Side-chain replacements in a minibinder against a DUF985 domain-containing protein

A phenylalanine in a helix of the target, a DUF985 domain-containing protein, offers an aromatic ring amid polar and charged residues. The binder is a helical minibinder of 81 residues. All structures and binding effects described here are computed, and only experiment could confirm them.

Target sequence: MHPKAHRLIDEFRLQPHPEGGWYRETYRSPDRVTTARGTVRSATTSIYFLLTSDRFSAFHRLESDETWHFYRGDDVTVELIAPSGIHEARRLGAAEMLQTTIPGATYFAAHVDAPDGYALVGCDVAPGFEFADFQLTTRSMLTAAYPQYGPLIARYTR

Starting binder sequence: DAERIRELVAEVKAIKESGERSPAVQAEMKQKFAEIQRLLNERIEAKGKVVTEASQALNKRMLELVNAGDEEAFFRELAAQ

In silico complex, binder last:
């Protein structure tokens, strides 16, 4: 693991994330909202998220929008598969996008571009994140849904 | 299997009732929800079926029952599968 990543994990008290990487929830709004699906959620939640080059954030989907904010480190590529099936890659970094919003119901994955690097980002989810919303997607499910993206899916599933 | 799922659902309920939200507990909760989801997918595959968007939607409903602490509804729905 990158030495700076090790220090950031300790400094920000980050914990392993099931999708890959490390995170810590920094804010959860006490205001509650009813989503379009009839569920009750916090108005917003925020996390720190750290990713290293020896890992990837596996394809997953949330029902809410997720905004990524680049804080420091190496460039990050985010791979998106929209509900329509259109694939897009977005790059965050000091000289790239500083911020991007992944709309709800989008499958997305991420990796650090540098071969031996790290990235620290912030992720805001609105309406707020609940563990029930997180869908860590299987390779077989995504491949069946999007056979045209076999290599992409294989790269970002376990 | 069903016994491991029962343990996880009970553990989630106990953590939610405690009100504890430290970073370590939040990470534990994420891991438990991820494991429940994985076990639900394994049950589908053990029946010779493929995990699809429709089965993921059912799993999402199941996970919302865990989130709500409604164990009885969870196991009623699980038994119906």
């Amino acid at each position: 693991m990158h030495p700076k990543a090790h220090r950031l994990i300790d400094e920000f008290r980050l914990q392993p994330h099931p999708e890959g990487g490390w995170y810590r929830e920094t804010y959860r709004s006490p205001d509650r909202v009813t989503t379009a699906r009839g569920t009750v959620r916090s108005a917003t939640t925020s996390i720190y998220f750290l990713l290293t080059s020896d890992r990837f954030s596996a394809f997953h989907r949330l029902e809410s929008d997720e905004t990524w904010h680049f804080y420091r480190g190496d460039d990050v590529t985010v791979e998106l598969i929209a509900p329509s099936g259109i694939h897009e890659a977005r790059r965050l970094g000091a000289a790239e996008m500083l911020q991007t919003t992944i709309p709800g119901a989008t499958y997305f994955a991420a990796h650090v571009d540098a071969p031996d690097g790290y990235a620290l980002v912030g992720c805001d989810v609105a309406p707020g994140f609940e563990f029930a919303d997180f869908q860590l997607t299987t390779r077989s499910m995504l491949t069946a849904a999007y056979p045209q993206y076999g290599p992409l899916i294989a790269r970002y599933t376990r | 299997d069903a016994e491991r799922i029962r343990e996880l659902v009970a553990e989630v309920k106990a953590i939610k009732e405690s009100g504890e939200r430290s970073p370590a507990v939040q990470a534990e909760m994420k891991q438990k929800f991820a494991e429940i989801q994985r076990l639900l997918n394994e049950r589908i595959e053990a029946k010779g079926k493929v995990v699809t968007e429709a089965s993921q939607a059912l799993n999402k409903r199941m996970l919302e029952l865990v989130n709500a602490g409604d164990e009885e509804a969870f196991f009623r729905e699980l038994a119906a599968q």

Each design makes one replacement in the reference, the best binder so far. The starting sequence is the first reference. It has no reliably predicted pose, so its contacts cannot be assigned.

The first design, p.Ala27Gln, lengthens a small side chain in the binder's second helix. By the model, it is about as likely to bind as the reference, which stays. The pose remains uncertain.

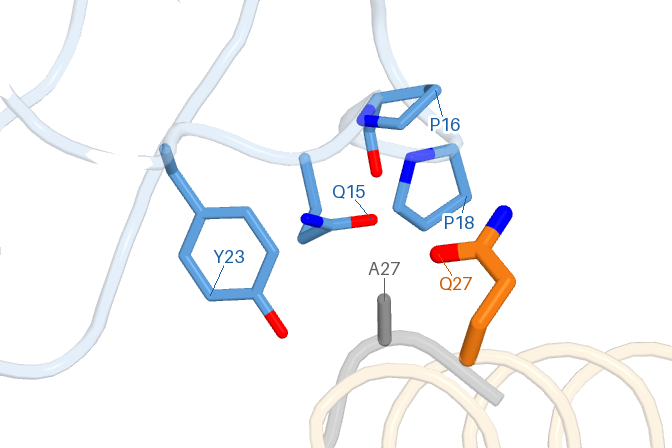
Close-up of p.Ala27Gln near target Gln15, Pro16, Pro18 and Tyr23, with the old side chain gray, the new one orange and target residues blue. In every panel, a dashed line is a polar contact in that particular model; the text goes by what most predictions agree on, which may be fewer bonds.

With p.Thr52Val, a loop residue of the binder trades its hydroxyl for a methyl group. This design is less likely to bind, by the model. No dependable pose emerges to explain why.

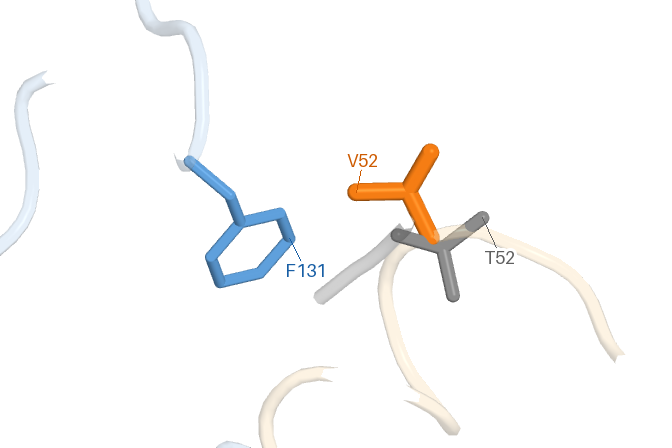
Close-up of p.Thr52Val near target Phe131, with the old binder laid onto the new pose.

In the third helix, p.Leu63Val shortens a hydrophobic side chain. The model makes binding less likely. The placement is still unresolved, though valine's poor fit to helices may contribute.

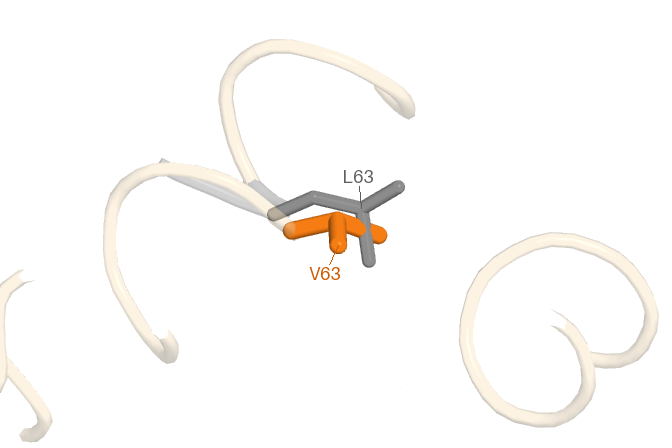
Close-up of p.Leu63Val, with the old binder laid onto the new pose and no target residue near enough to draw.

The replacement p.Gln37Val removes an amide from the second helix. Predicted binding is less likely, again without a trustworthy pose to interpret. The starting sequence remains the reference.

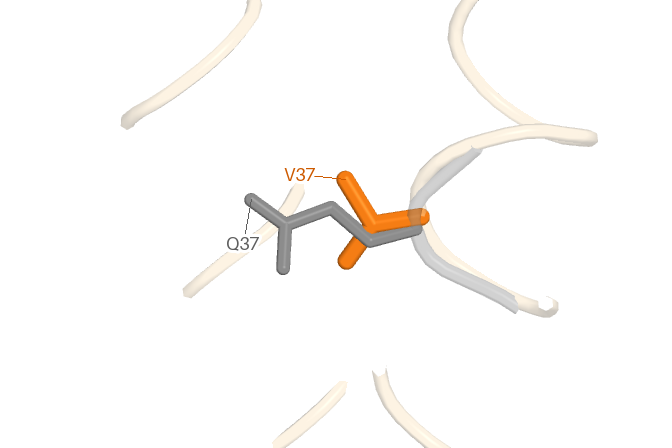
Close-up of p.Gln37Val, with the old binder laid onto the new pose and no target residue within drawing range.

Next, p.Gln56Met exchanges a third-helix glutamine for a nonpolar residue of similar length. By the model, this design is more likely to bind, and it becomes the reference. A credible pose appears, with Met56 resting against target Gln135 and Met141. A flexible, hydrophobic side chain probably settles there more readily than an amide that needs hydrogen-bond partners.

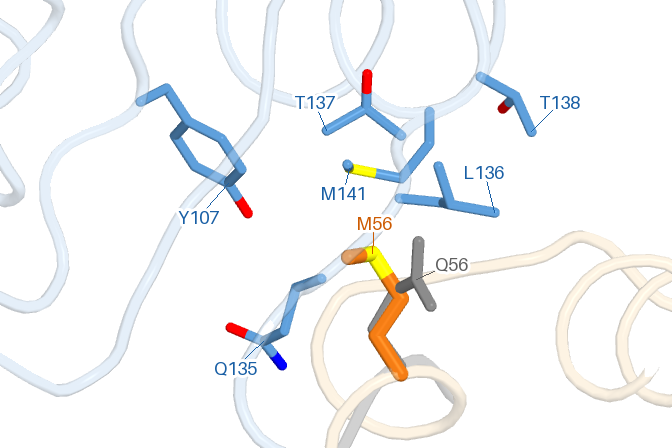
Close-up of p.Gln56Met among target Tyr107, Gln135, Leu136 and Met141.

Further along that helix, p.Asn67Glu replaces an asparagine that grazes target Glu130 and Ala132. The design is less likely to bind, by the model, and its pose becomes uncertain. Repulsion between the new carboxylate and Glu130 is a plausible cause.

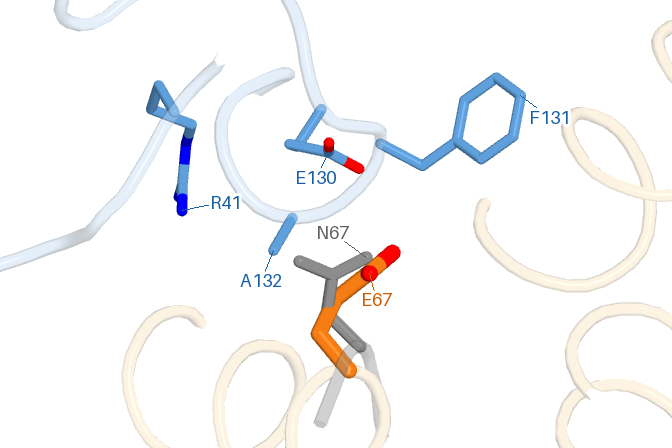
Close-up of p.Asn67Glu near target Arg41, Glu130 and Ala132, with the variant laid onto the earlier pose.

The replacement p.Glu53Lys reverses the charge of a residue that forms a salt bridge with target Arg61 and a hydrogen bond with target Tyr107. The model finds binding far less likely. No reliable pose survives, perhaps because the lysine brings a positive charge up to the arginine.

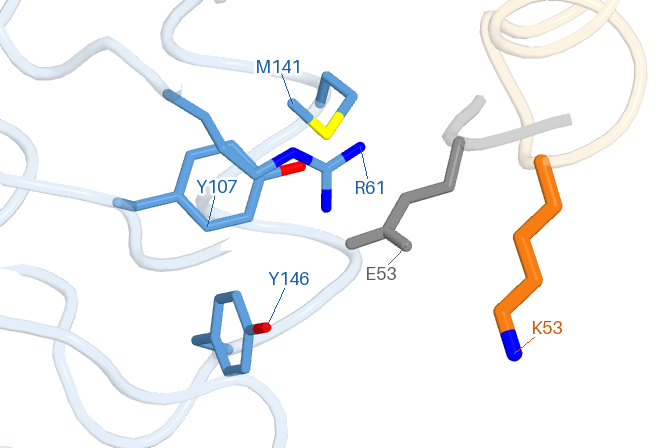
Close-up of p.Glu53Lys near target Arg61 and Tyr107, with the variant laid onto the earlier pose.

With p.Lys60Leu, the binder exchanges a lysine that lies against target Glu63, Ala132 and Asp133, pairing with Asp133 while close to the like charge of target Arg41. By the model, the result is far less likely to bind. The pose is no longer dependable. The lysine's attraction to this acidic patch apparently outweighs any repulsion from Arg41, and leucine offers the carboxylates no partner.

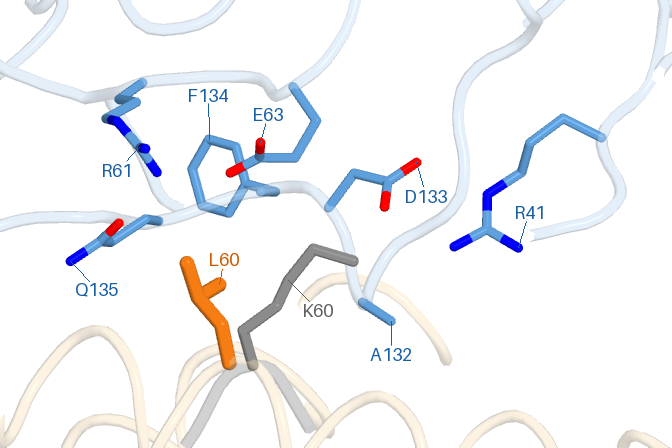
Close-up of p.Lys60Leu among target Arg41, Glu63, Ala132 and Asp133.

In the second helix, p.Gln31Val shortens a side chain that leans on target Pro18. The modelled likelihood of binding is essentially unchanged, and the reference stays. Valine only brushes the proline, while binder Lys30 gains contact with target Phe134, so the two shifts may offset each other.

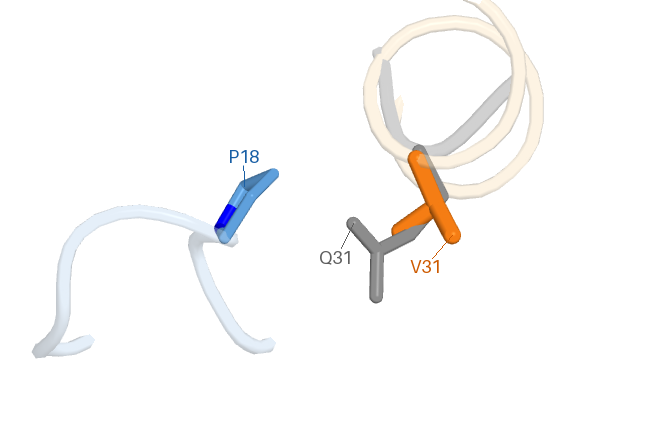
Close-up of p.Gln31Val beside target Pro18.

The replacement p.Met56Leu alters the methionine lying on target Gln135 and Met141. This design is less likely to bind, by the model, and cannot be placed with confidence. Since both glutamine and leucine fare worse than methionine, the spot seems to need an unbranched, flexible shape as well as nonpolar character.

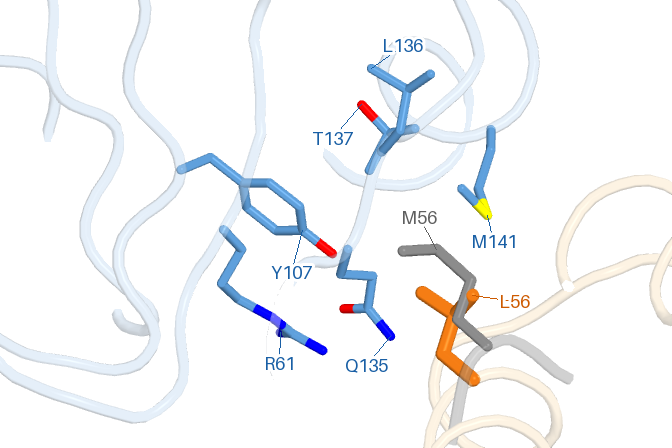
Close-up of p.Met56Leu near target Tyr107, Gln135 and Met141.

With p.Asn67Ser, the asparagine skimming target Glu130 and Ala132 becomes smaller. By the model, the design is more likely to bind, and the serine is carried forward with Met56 in the new reference. Ser67 keeps only a light contact with Ala132. Elsewhere, binder Glu53 gains packing against target Met141, while binder Lys60 loses its packing against target Ala132 and Asp133. Considering the glutamate result too, a small neutral residue may let the helix settle more comfortably.

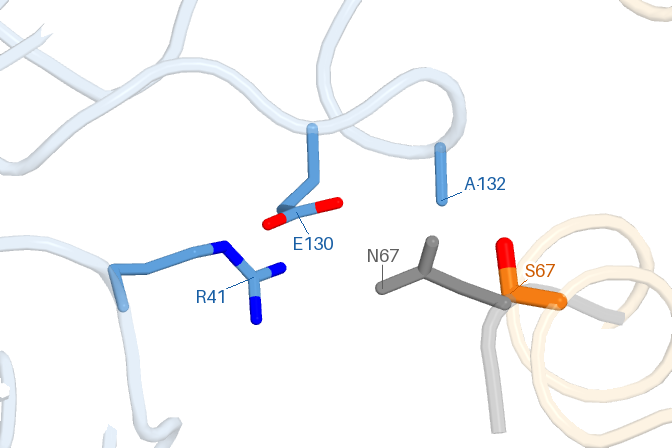
Close-up of p.Asn67Ser near target Arg41, Glu130 and Ala132.

The replacement p.Glu53Val removes the carboxylate from a residue now engaging target Arg61, Tyr107 and Met141. The model rates binding about equally likely, so the glutamate stays. Valine makes neither polar bond and scarcely reaches Met141. The salt bridge thus appears dispensable, and the earlier lysine probably suffered from the charge or length it introduced.

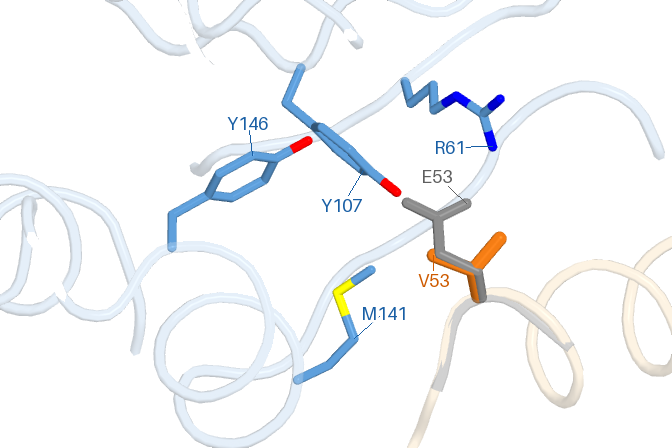
Close-up of p.Glu53Val near target Arg61, Tyr107 and Met141.

In the second helix, p.Glu45Lys changes a glutamate that hydrogen-bonds to target Ser140. Binding is less likely, by the model. The lysine makes only glancing contact with target Thr138 and Ser140, and binder Glu53 slips off target Met141. A carboxylate is presumably the better partner because it can accept a hydrogen bond from the serine hydroxyl.

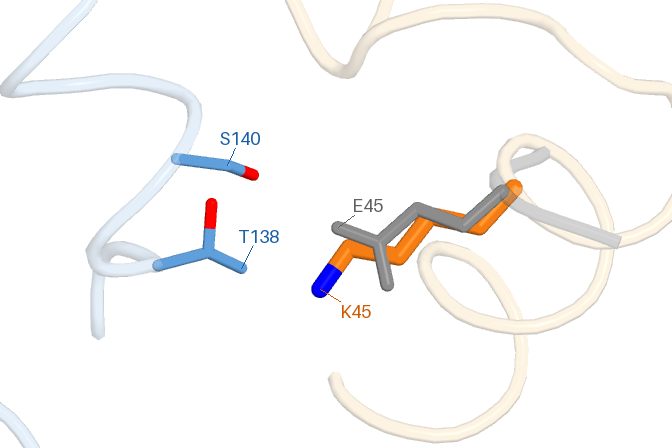
Close-up of p.Glu45Lys beside target Thr138 and Ser140.

With p.Glu53Phe, an aromatic ring replaces the glutamate that meets target Arg61, Tyr107 and Met141. The model judges this design less likely to bind. The ring lies against target Tyr107, Met141 and Ala145, but the polar bonds are gone. Valine loses those bonds without penalty, so the ring's bulk is the likelier problem.

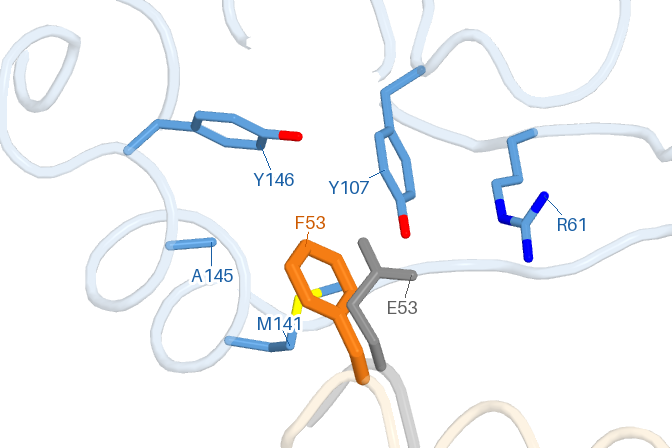
Close-up of p.Glu53Phe among target Arg61, Tyr107, Met141 and Ala145.

The replacement p.Phe33Trp enlarges a second-helix ring that rests on target Phe131. By the model, the design is far less likely to bind. Its pose becomes unreliable, suggesting that the indole is too large for the space.

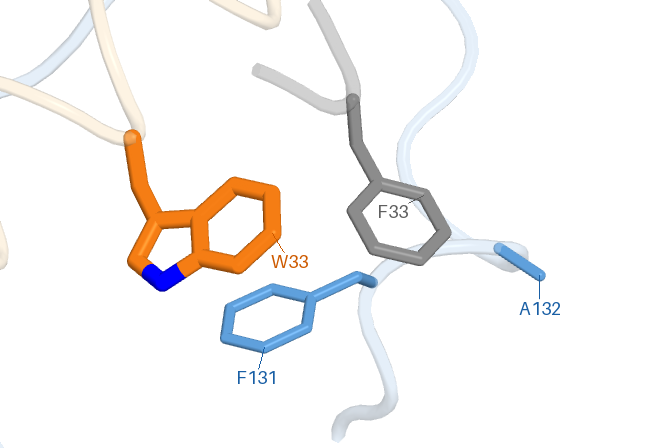
Close-up of p.Phe33Trp near target Phe131 and Ala132, with the variant laid onto the earlier pose.

At the same position, p.Phe33Asn exchanges the ring facing target Phe131 for a small amide. Predicted binding is far less likely, and again the placement is uncertain. With both a larger aromatic and a smaller polar residue disfavored, this position seems to need a hydrophobic group of closely matched size.

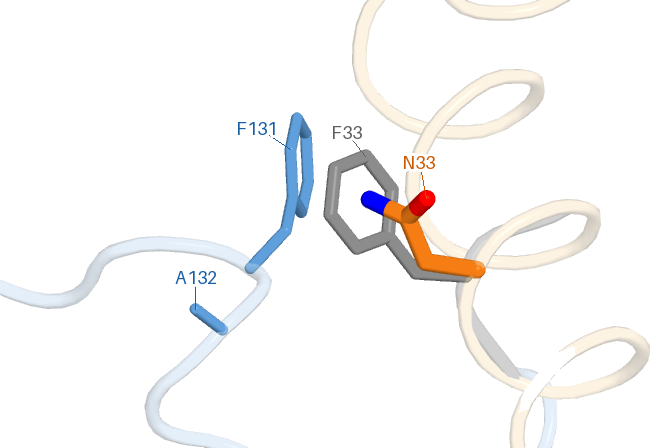
Close-up of p.Phe33Asn near target Phe131 and Ala132, with the variant laid onto the earlier pose.

One turn away, p.Lys30Phe replaces a lysine that hydrogen-bonds to target His17 and lies among His17, Pro18, Tyr23, Phe129 and Phe131. This design is far more likely to bind, by the model, and becomes the reference. Phe30 gives up the hydrogen bond but keeps all those packing partners and adds target Phe134. Binder Glu45 gains a hydrogen bond to target Thr138, while binder Glu53 loses contact with target Met141. The largely aromatic pocket probably favors a ring, which fills it without the cost of burying a charge.

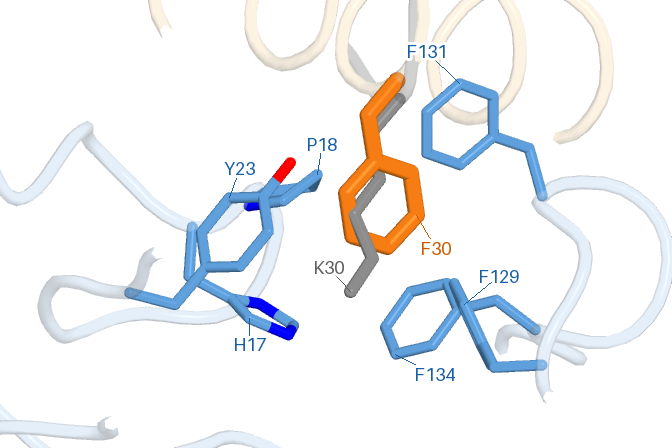
Close-up of p.Lys30Phe among target His17, Pro18, Tyr23, Phe129, Phe131 and Phe134.

The best design overall is p.Lys30Phe/p.Gln56Met/p.Asn67Ser. By the model, it is far more likely to bind than the starting sequence, and its interface is confidently predicted.

Final binder sequence: DAERIRELVAEVKAIKESGERSPAVQAEMFQKFAEIQRLLNERIEAKGKVVTEASMALNKRMLELVSAGDEEAFFRELAAQ

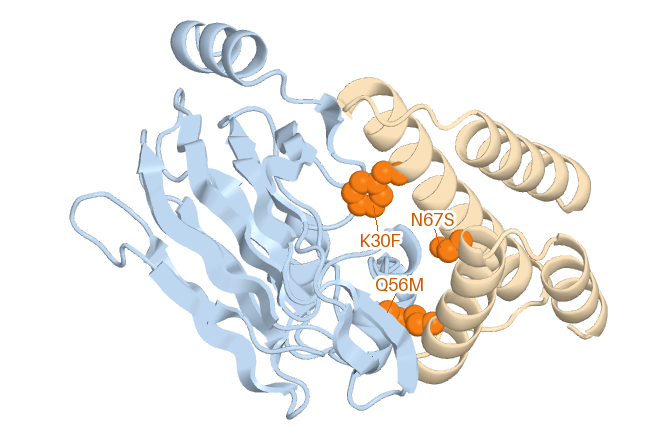
The final complex, with the target pale blue, the binder pale orange and the side chains that differ from the start as orange spheres.

The predictions favor a binder that covers target Phe131 and its neighboring pocket with phenylalanines at positions 30 and 33. They also favor a flexible methionine at 56 against target Tyr107, Gln135 and Met141, and a small, neutral serine at 67 near target Ala132.

Around these, the preferred polar partners are binder Lys60 for target Asp133 and binder Glu45 for target Thr138 and Ser140. In the final model, binder Gln37 also hydrogen-bonds to the backbone of target Phe134 and Leu136, and binder Leu63 rests on target Ala132. Binder Arg38 and Glu64 form salt bridges with target Glu19 and Arg41, respectively, though neither is tested by replacement. Positions 31 and 53 tolerate valine.

The predictions argue against lysine at 45 or 53, phenylalanine at 53, glutamate at 67, leucine at 56 or 60, and tryptophan or asparagine at 33. Valine at 37, 52 or 63 is also disfavored, although that evidence comes from designs whose poses are uncertain.